# Fitting an antibody to hydroxymyristoyl-ACP dehydratase

The surface this antibody covers is a stretch of β-strands and adjoining loops on a bacterial hydroxymyristoyl-ACP dehydratase. It mixes charged side chains with small polar and hydrophobic ones.

Target sequence: MGNQWSLLKEIKATNGSHIEALGDVPADSPWFSGHFPGEPILPGVALVAAVKQAILEEALKKGMQLQLHSLRRVRFMQPVRPGDKLSISINSEDVGDDVSFSFKIMKKENIVSSGHMTAKKING

Starting antibody Fv, heavy and light variable domains: VH: QVQLQESGPGLVKPSQTLSLTCSFSGFSLSTPGMDVGWIRQPSGKGLEWLAHIESNGDTYYNPSLKSRLTISKDTSKNQVSLKITSVTAADTAVYFCARIVGNSEGFDSWGQGTLVTVSS VL: DIQMTQSTSSLSASVGDRVTITCRASQSILGELNWYQQKPGKAVKLLIYWANLLQSGVPSRFSGSGSGTDYTLTISSLQQEDFATYFCQQFYTDPYTFGQGTKLEIK

Here is the predicted structure of the unmutated complex.
Amino acid sequence: MGNQWSLLKEIKATNGSHIEALGDVPADSPWFSGHFPGEPILPGVALVAAVKQAILEEALKKGMQLQLHSLRRVRFMQPVRPGDKLSISINSEDVGDDVSFSFKIMKKENIVSSGHMTAKKING
Amino acid sequence: QVQLQESGPGLVKPSQTLSLTCSFSGFSLSTPGMDVGWIRQPSGKGLEWLAHIESNGDTYYNPSLKSRLTISKDTSKNQVSLKITSVTAADTAVYFCARIVGNSEGFDSWGQGTLVTVSS
Amino acid sequence: DIQMTQSTSSLSASVGDRVTITCRASQSILGELNWYQQKPGKAVKLLIYWANLLQSGVPSRFSGSGSGTDYTLTISSLQQEDFATYFCQQFYTDPYTFGQGTKLEIK
Repeated sequence: MGNQWSLLKEIKATNGSHIEALGDVPADSPWFSGHFPGEPILPGVALVAAVKQAILEEALKKGMQLQLHSLRRVRFMQPVRPGDKLSISINSEDVGDDVSFSFKIMKKENIVSSGHMTAKKING
Repeated sequence: QVQLQESGPGLVKPSQTLSLTCSFSGFSLSTPGMDVGWIRQPSGKGLEWLAHIESNGDTYYNPSLKSRLTISKDTSKNQVSLKITSVTAADTAVYFCARIVGNSEGFDSWGQGTLVTVSS
Repeated sequence: DIQMTQSTSSLSASVGDRVTITCRASQSILGELNWYQQKPGKAVKLLIYWANLLQSGVPSRFSGSGSGTDYTLTISSLQQEDFATYFCQQFYTDPYTFGQGTKLEIK
């Protein structure tokens, strides 16, 4: 029974500084509960949660624990609706004890969201 | 169709304040994610970002020039203004305004530019 | 401030050539880089955003690639209308900064 809140379908490719992931937006997602009769729109926090999930899952595979602690320049440029397919791209770089992440989320060829996250390494 | 046009004085004397206006159509600064910025280009040189203002009113300035720059907007008139105080010959340039659509698409629409010469 | 360096200030090529223009950042910018085209008397045009995404209305012969500090703009088959000056620009952090430009001249 997976996490019904997770939009993350799979992590498609990684290297040391890059994550590519796919997301699905099922019509029965709990994210749409109580949202706009007749025109459901995915909340922006759901998109951010998908990015956080991808970052933390990949860190765990590398034996690293991260504590996400800040967001900046997070923008939502287009609505996301049931049935949309999402491509999530994340670049990273270590900066001392921190890791900086730059993310973008696309629907087809259009960016629907982008931003930055920072995290601290825990027992890293 | 998105269009931006700069207007300015053409000639400004040293030590005075340079005032520029960007008038635009085809979008509104009331739309989230629509920002307008200013970039300049001295003759034969590269582009220098000066400032931008977001739809929410937040402003961002090039730190090397911040003490001399003021950016403001008038959303009802679809205008963004830039003031540069205490100008010198180094401020002679073509001044462009441009739209930024989110931080991921860059300056996607530019005006034609307006030349400002600082000369006594 | 992040310095963007385009080491070649000018280059010449013939119609049909494959042309590559390079841009180097003084630190990693995580792919937050755009490419612009400037022609005399014309508005500056965005070509590529986020290092490799093609702006709407830009011909597919333009492409971008790169990561970390090193980025390239490629024109796969140069056309007469492609002579211009090309600038890279980072948006990773303030101040946004541009490369010095590379002037492409058609032989």

Every structure here is computed, and every effect comes from a prediction model's assessment of the interface, with nothing measured. Numbering runs sequentially along each chain rather than by an antibody scheme. Binder residues are marked heavy or light, and all others belong to the target. Each mutant is built on and compared with the current lead, initially the starting design.

## Light Leu30Glu and light Glu32Arg

Light Leu30 lies against Asn91, Ser92, Glu93, Ser100 and Ser102. Light Glu32 forms a salt bridge with Arg73 and hydrogen bonds with Ser102 and His116. What happens to binding when they become glutamate and arginine, respectively?

It likely drops sharply. The model cannot place this mutant reliably. Repulsion from Glu93 and Arg73 is plausible, but the two substitutions' effects cannot be separated.

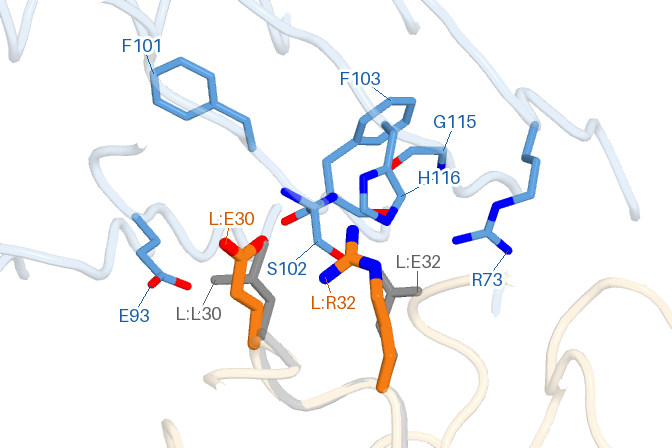
Light Leu30Glu and Glu32Arg overlaid on the earlier pose near Arg73, Glu93 and His116, with old side chains gray, new ones orange and target residues blue. Dashes in these pictures mark polar contacts in a single prediction; only those that persist from model to model count as bonds in the text.

## Heavy Ser104Val and light Glu32His

Heavy Ser104 has no consistent target partner, while light Glu32 engages Arg73, Ser102 and His116. What do valine and histidine in their places do to the complex?

They are predicted to weaken it greatly. No dependable binding arrangement emerges. Losing the carboxylate is the likelier cause, though the valine may contribute.

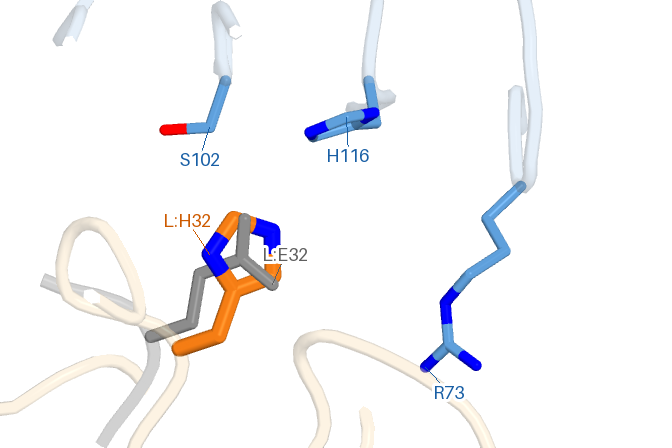
Light Glu32His beside Arg73, Ser102 and His116.

## Light Phe91Ser

Light Phe91 hydrogen-bonds to Arg73 through its backbone. How does serine here affect affinity?

Predicted affinity decreases. The serine only grazes Arg73, and light Trp50 shifts from Ile111 toward Ser102 and Phe103. The ring may brace the surrounding loops, so even a backbone contact can depend on a side chain.

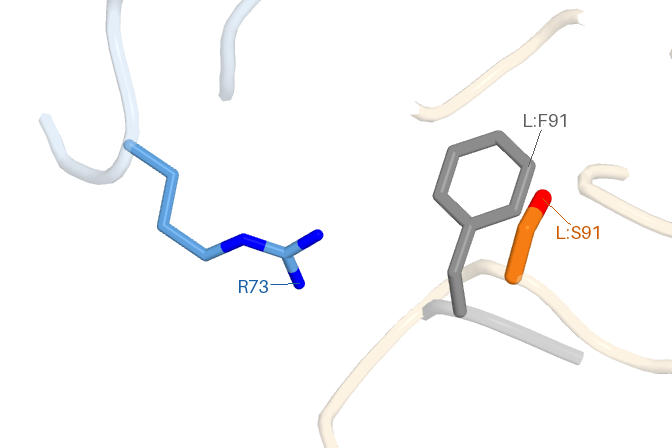
Light Phe91Ser beside Arg73.

## Light Ser28Val

Light Ser28 hydrogen-bonds to Glu93. Would valine make the binder better?

Probably not; it looks worse. Valine rests against Glu93 but has no hydroxyl to offer it, which may explain the loss. Elsewhere, Arg73 gains contact with light Tyr96 and loses its salt bridge to light Glu32.

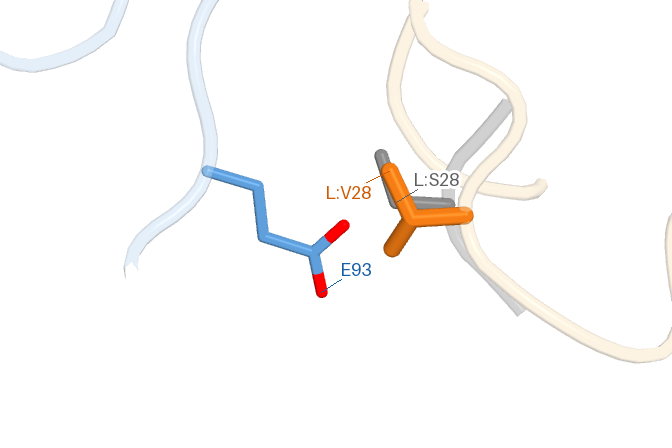
Light Ser28Val beside Glu93.

## Light Tyr92Gly

Light Tyr92 leans on His116, and its backbone hydrogen-bonds to Arg73. What happens to binding with glycine here?

It likely goes down. The backbone bond moves to Arg72, the His116 contact disappears, and light Tyr49 leaves Ile111. Removing the ring probably costs packing and loosens the loop.

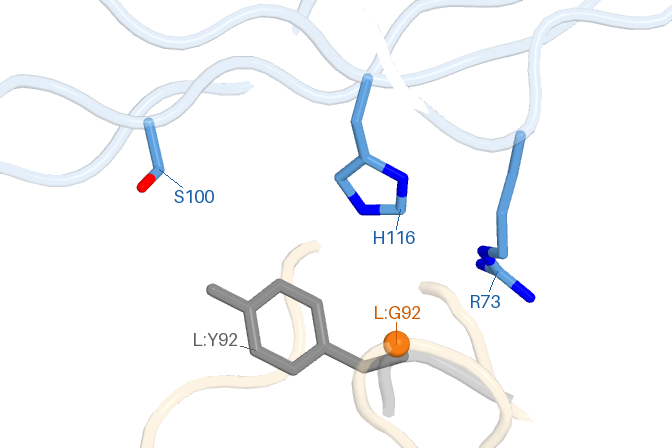
Light Tyr92Gly near Arg73, Ser100 and His116.

## Heavy Asn103Leu

Heavy Asn103, in CDR-H3, makes no lasting contact with the target. What does leucine do to the strength of the complex?

The prediction is a severe weakening. The model finds no convincing placement, and the contacts do not explain why. Perhaps this loop position needs a polar side chain.

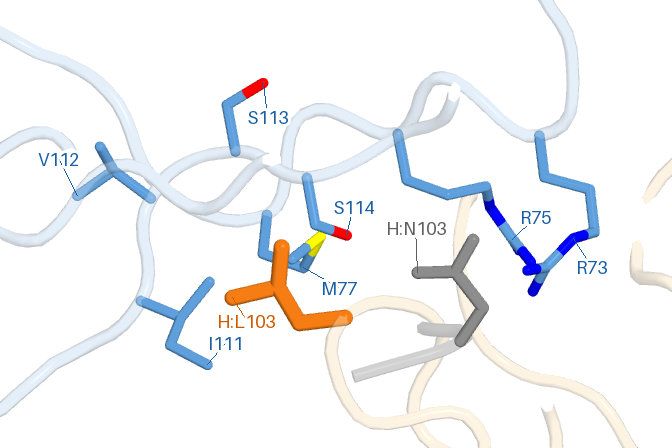
Heavy Asn103Leu overlaid on the earlier pose near Arg75, Met77 and Ile111.

## Light Leu30Lys

Light Leu30, in CDR-L1, spans the strands carrying Glu93 and Ser102, its backbone bonded to Asn91. How does lysine affect affinity?

Predicted affinity falls steeply. The binding geometry becomes uncertain. Although Glu93 offers an opposite charge, the likely problem is burying a charged group where leucine fitted snugly.

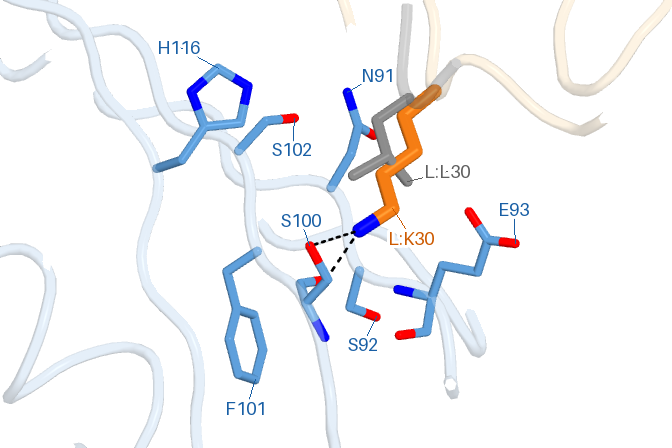
Light Leu30Lys among Asn91, Glu93, Ser100 and Ser102.

## Light Tyr92Arg

Return to light Tyr92, which contacts His116 and Arg73. Would arginine make the binder better?

Probably not; it looks far worse. There is no trustworthy pose to inspect, but a positive charge near Arg72 and Arg73 would plausibly be repelled. The starting design remains the current lead.

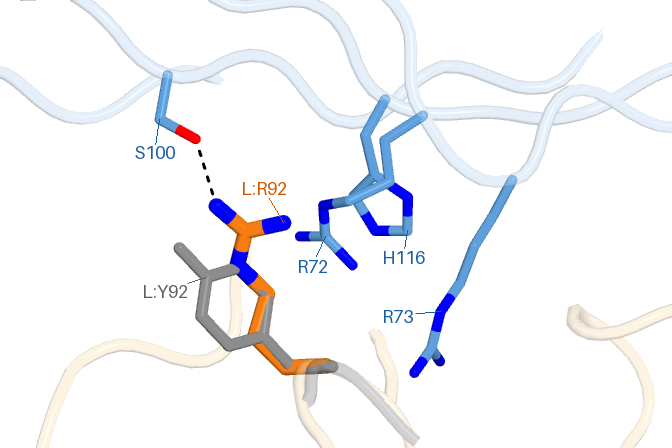
Light Tyr92Arg near Arg72, Arg73 and His116.

## Light Tyr92Trp

Suppose the same tyrosine, lying against His116 in CDR-L3, becomes tryptophan. What happens to binding?

It likely goes up, and this mutant becomes the current lead. The larger ring keeps His116 and reaches Ser100, probably covering the strands more fully. The salt bridge from light Glu32 to Arg73 is lost, so that contact alone does not seem decisive.

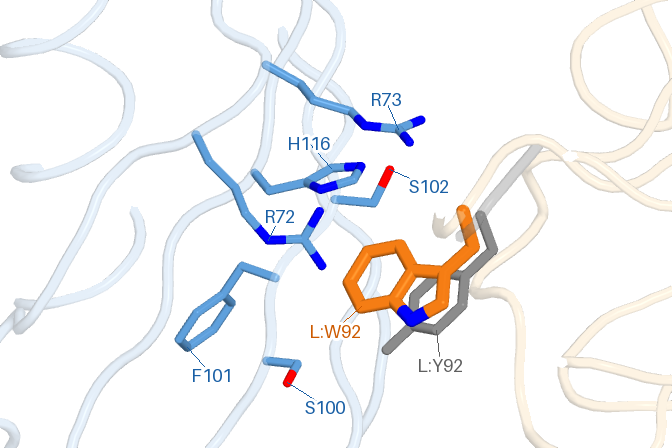
Light Tyr92Trp near Ser100, Ser102 and His116.

## Heavy Gly102Gln and heavy Asn103Glu

In the current lead, heavy Gly102 just brushes Arg75, Met77 and Ser114, while heavy Asn103 now rests on Met77 and Ile111. What do glutamine and glutamate, respectively, do to the complex?

They are predicted to strengthen it, and both are carried forward. The glutamine lies along Arg75 and hydrogen-bonds to it, while the glutamate touches Ile111 and bonds to its backbone. These gains apparently outweigh a lost salt bridge between heavy Asp35 and Arg75, though neither substitution can take sole credit.

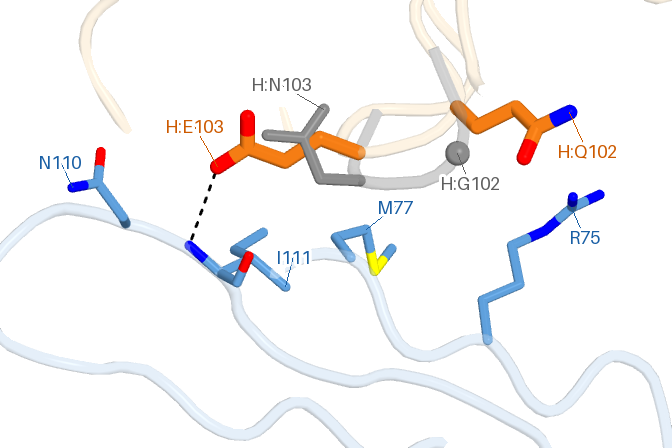
Heavy Gly102Gln and Asn103Glu near Arg75, Met77 and Ile111.

## Light Trp92Pro

Light Trp92 covers Ser100 and His116. How does proline affect affinity?

Predicted affinity decreases greatly. Proline makes only a backbone hydrogen bond to Arg73, and light Leu30 loses a contact with Phe101. Besides removing the aromatic surface, proline may constrain the loop unfavorably.

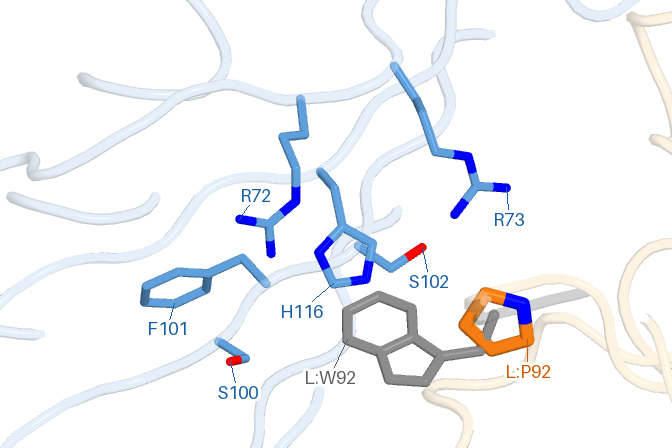
Light Trp92Pro near Arg73, Ser100 and His116.

## Light Trp92Leu

Leucine offers a branched hydrophobic side chain in place of the ring on Ser100 and His116. Would it make the binder better?

Probably not; it looks worse. Its backbone bonds to Arg72 and Arg73, but the ring's packing is gone, and light Leu30 again loses Phe101. Hydrophobicity alone seems insufficient without a broad, flat shape.

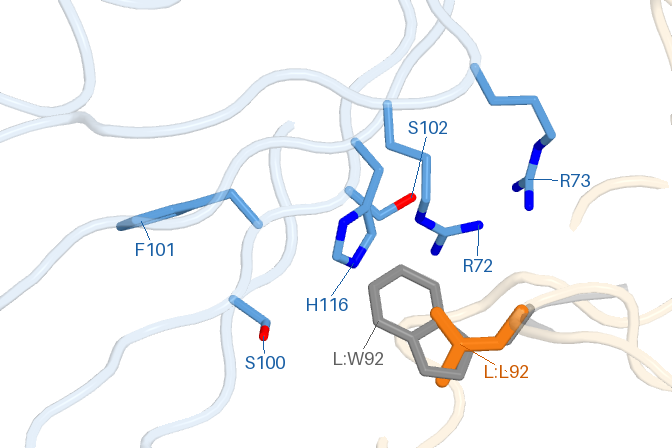
Light Trp92Leu near Arg72, Arg73, Ser100 and His116.

## Light Glu32Lys

Light Glu32 now sits against Ser102 and His116, hydrogen-bonding to both. What happens to binding when lysine reverses its charge?

It likely plummets. The model cannot settle on a complex. Lysine cannot accept hydrogen bonds as glutamate does, and it probably repels Arg73. This single substitution supports the suspicion that losing the carboxylate hurt the earlier paired mutants.

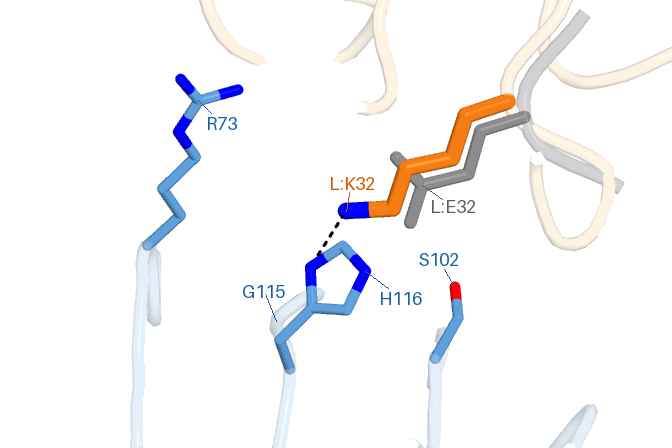
Light Glu32Lys near Arg73, Ser102 and His116.

## Heavy Ile100His

Heavy Ile100, near the base of CDR-H3, has no persistent target contact. What does histidine do to the strength of the complex?

It strengthens it in the prediction, and the substitution joins the current lead. Histidine has no regular target partner either, but heavy Glu54 gains a salt bridge with Arg75, and heavy Glu105 settles against that arginine. The benefit is presumably indirect, perhaps through the loop's shape.

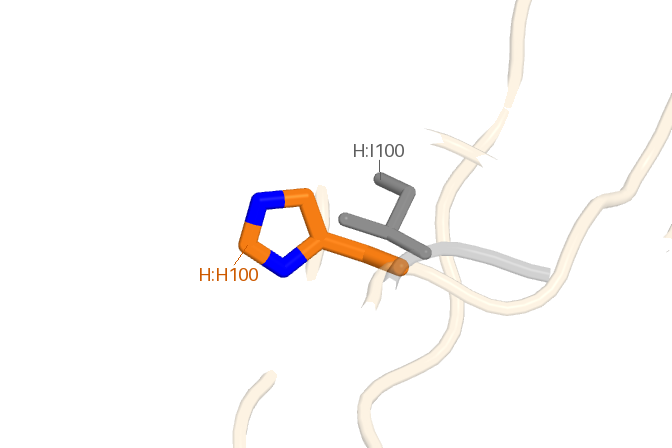
Heavy Ile100His, with no target residue close enough to draw.

## Heavy Gln102Gly and light Trp92Lys

Heavy Gln102 hydrogen-bonds to Arg75. Light Trp92 now covers Ser100, Ser102 and His116, with its backbone bonded to Arg72. How do glycine and lysine in their places affect affinity?

Predicted affinity decreases. Glycine scarcely reaches Arg75 and Met77. Lysine keeps the backbone bond and forms a salt bridge with Glu93, but the ring's packing disappears, as does the contact of light Leu30 with Phe101. The new charge pair apparently cannot repay the combined losses, whose separate costs are unknown.

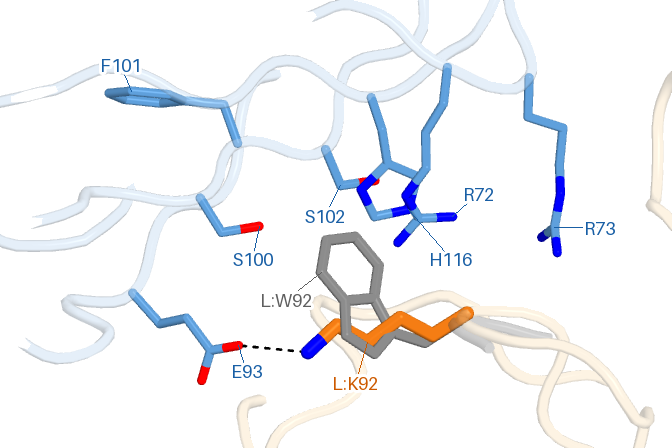
Light Trp92Lys near Arg72, Glu93, Ser100 and His116.

## Light Ser28Asn

In the current lead, light Ser28 simply rests against Glu93. Would asparagine make the binder better?

Probably not; it looks about the same, so serine stays. Asparagine touches Glu93 too, suggesting that another small polar residue is tolerated here.

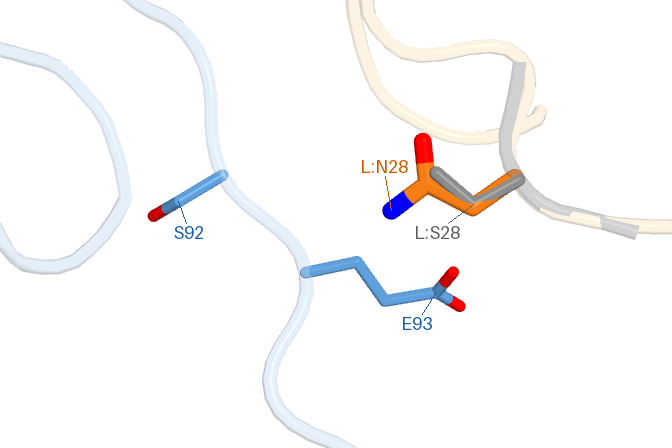
Light Ser28Asn beside Ser92 and Glu93.

## What this surface asks of a binder

The best design overall carries light Tyr92Trp with heavy Ile100His, Gly102Gln and Asn103Glu. It is predicted to be far better than the start, and its interface is modelled with confidence.

Final sequence: VH: QVQLQESGPGLVKPSQTLSLTCSFSGFSLSTPGMDVGWIRQPSGKGLEWLAHIESNGDTYYNPSLKSRLTISKDTSKNQVSLKITSVTAADTAVYFCARHVQESEGFDSWGQGTLVTVSS VL: DIQMTQSTSSLSASVGDRVTITCRASQSILGELNWYQQKPGKAVKLLIYWANLLQSGVPSRFSGSGSGTDYTLTISSLQQEDFATYFCQQFWTDPYTFGQGTKLEIK

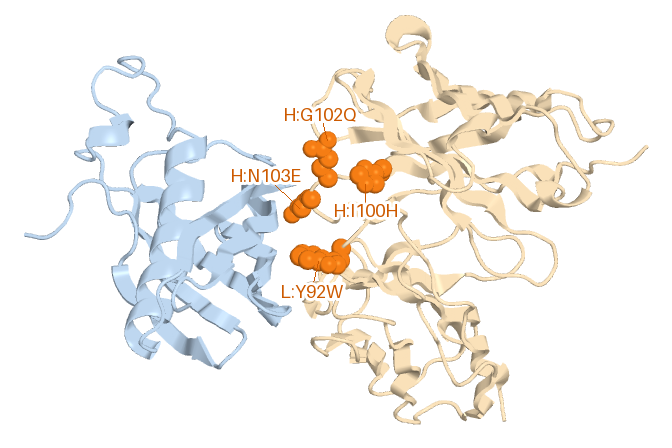
The whole final complex, with the target pale blue, the binder pale orange and side chains that differ from the start as orange spheres.

Over the strands, the predictions favor leucine at light 30, a carboxylate at light 32 facing Arg73, Ser102 and His116, and a broad aromatic ring at light 92, where tryptophan fares best among the residues tried. They prefer phenylalanine to serine at light 91, and a small polar side chain at light 28. Light Trp50 and light Leu53 cover the patch around Ile111, although neither is varied.

Around Arg75, the predictions favor polar and acidic partners: heavy Glu54, heavy Gln102 and heavy Glu105, with heavy Glu103 reaching the backbone of Ile111. Histidine at heavy 100 appears to help indirectly.

They disfavor a charge at light 30, a positive side chain at light 32, losing the ring at light 91 or 92, and the hydrophobic replacements tried at light 28 and heavy 103. Overall, the modelled target prefers close packing across its strands, with carboxylates and other hydrogen-bond acceptors meeting its arginines.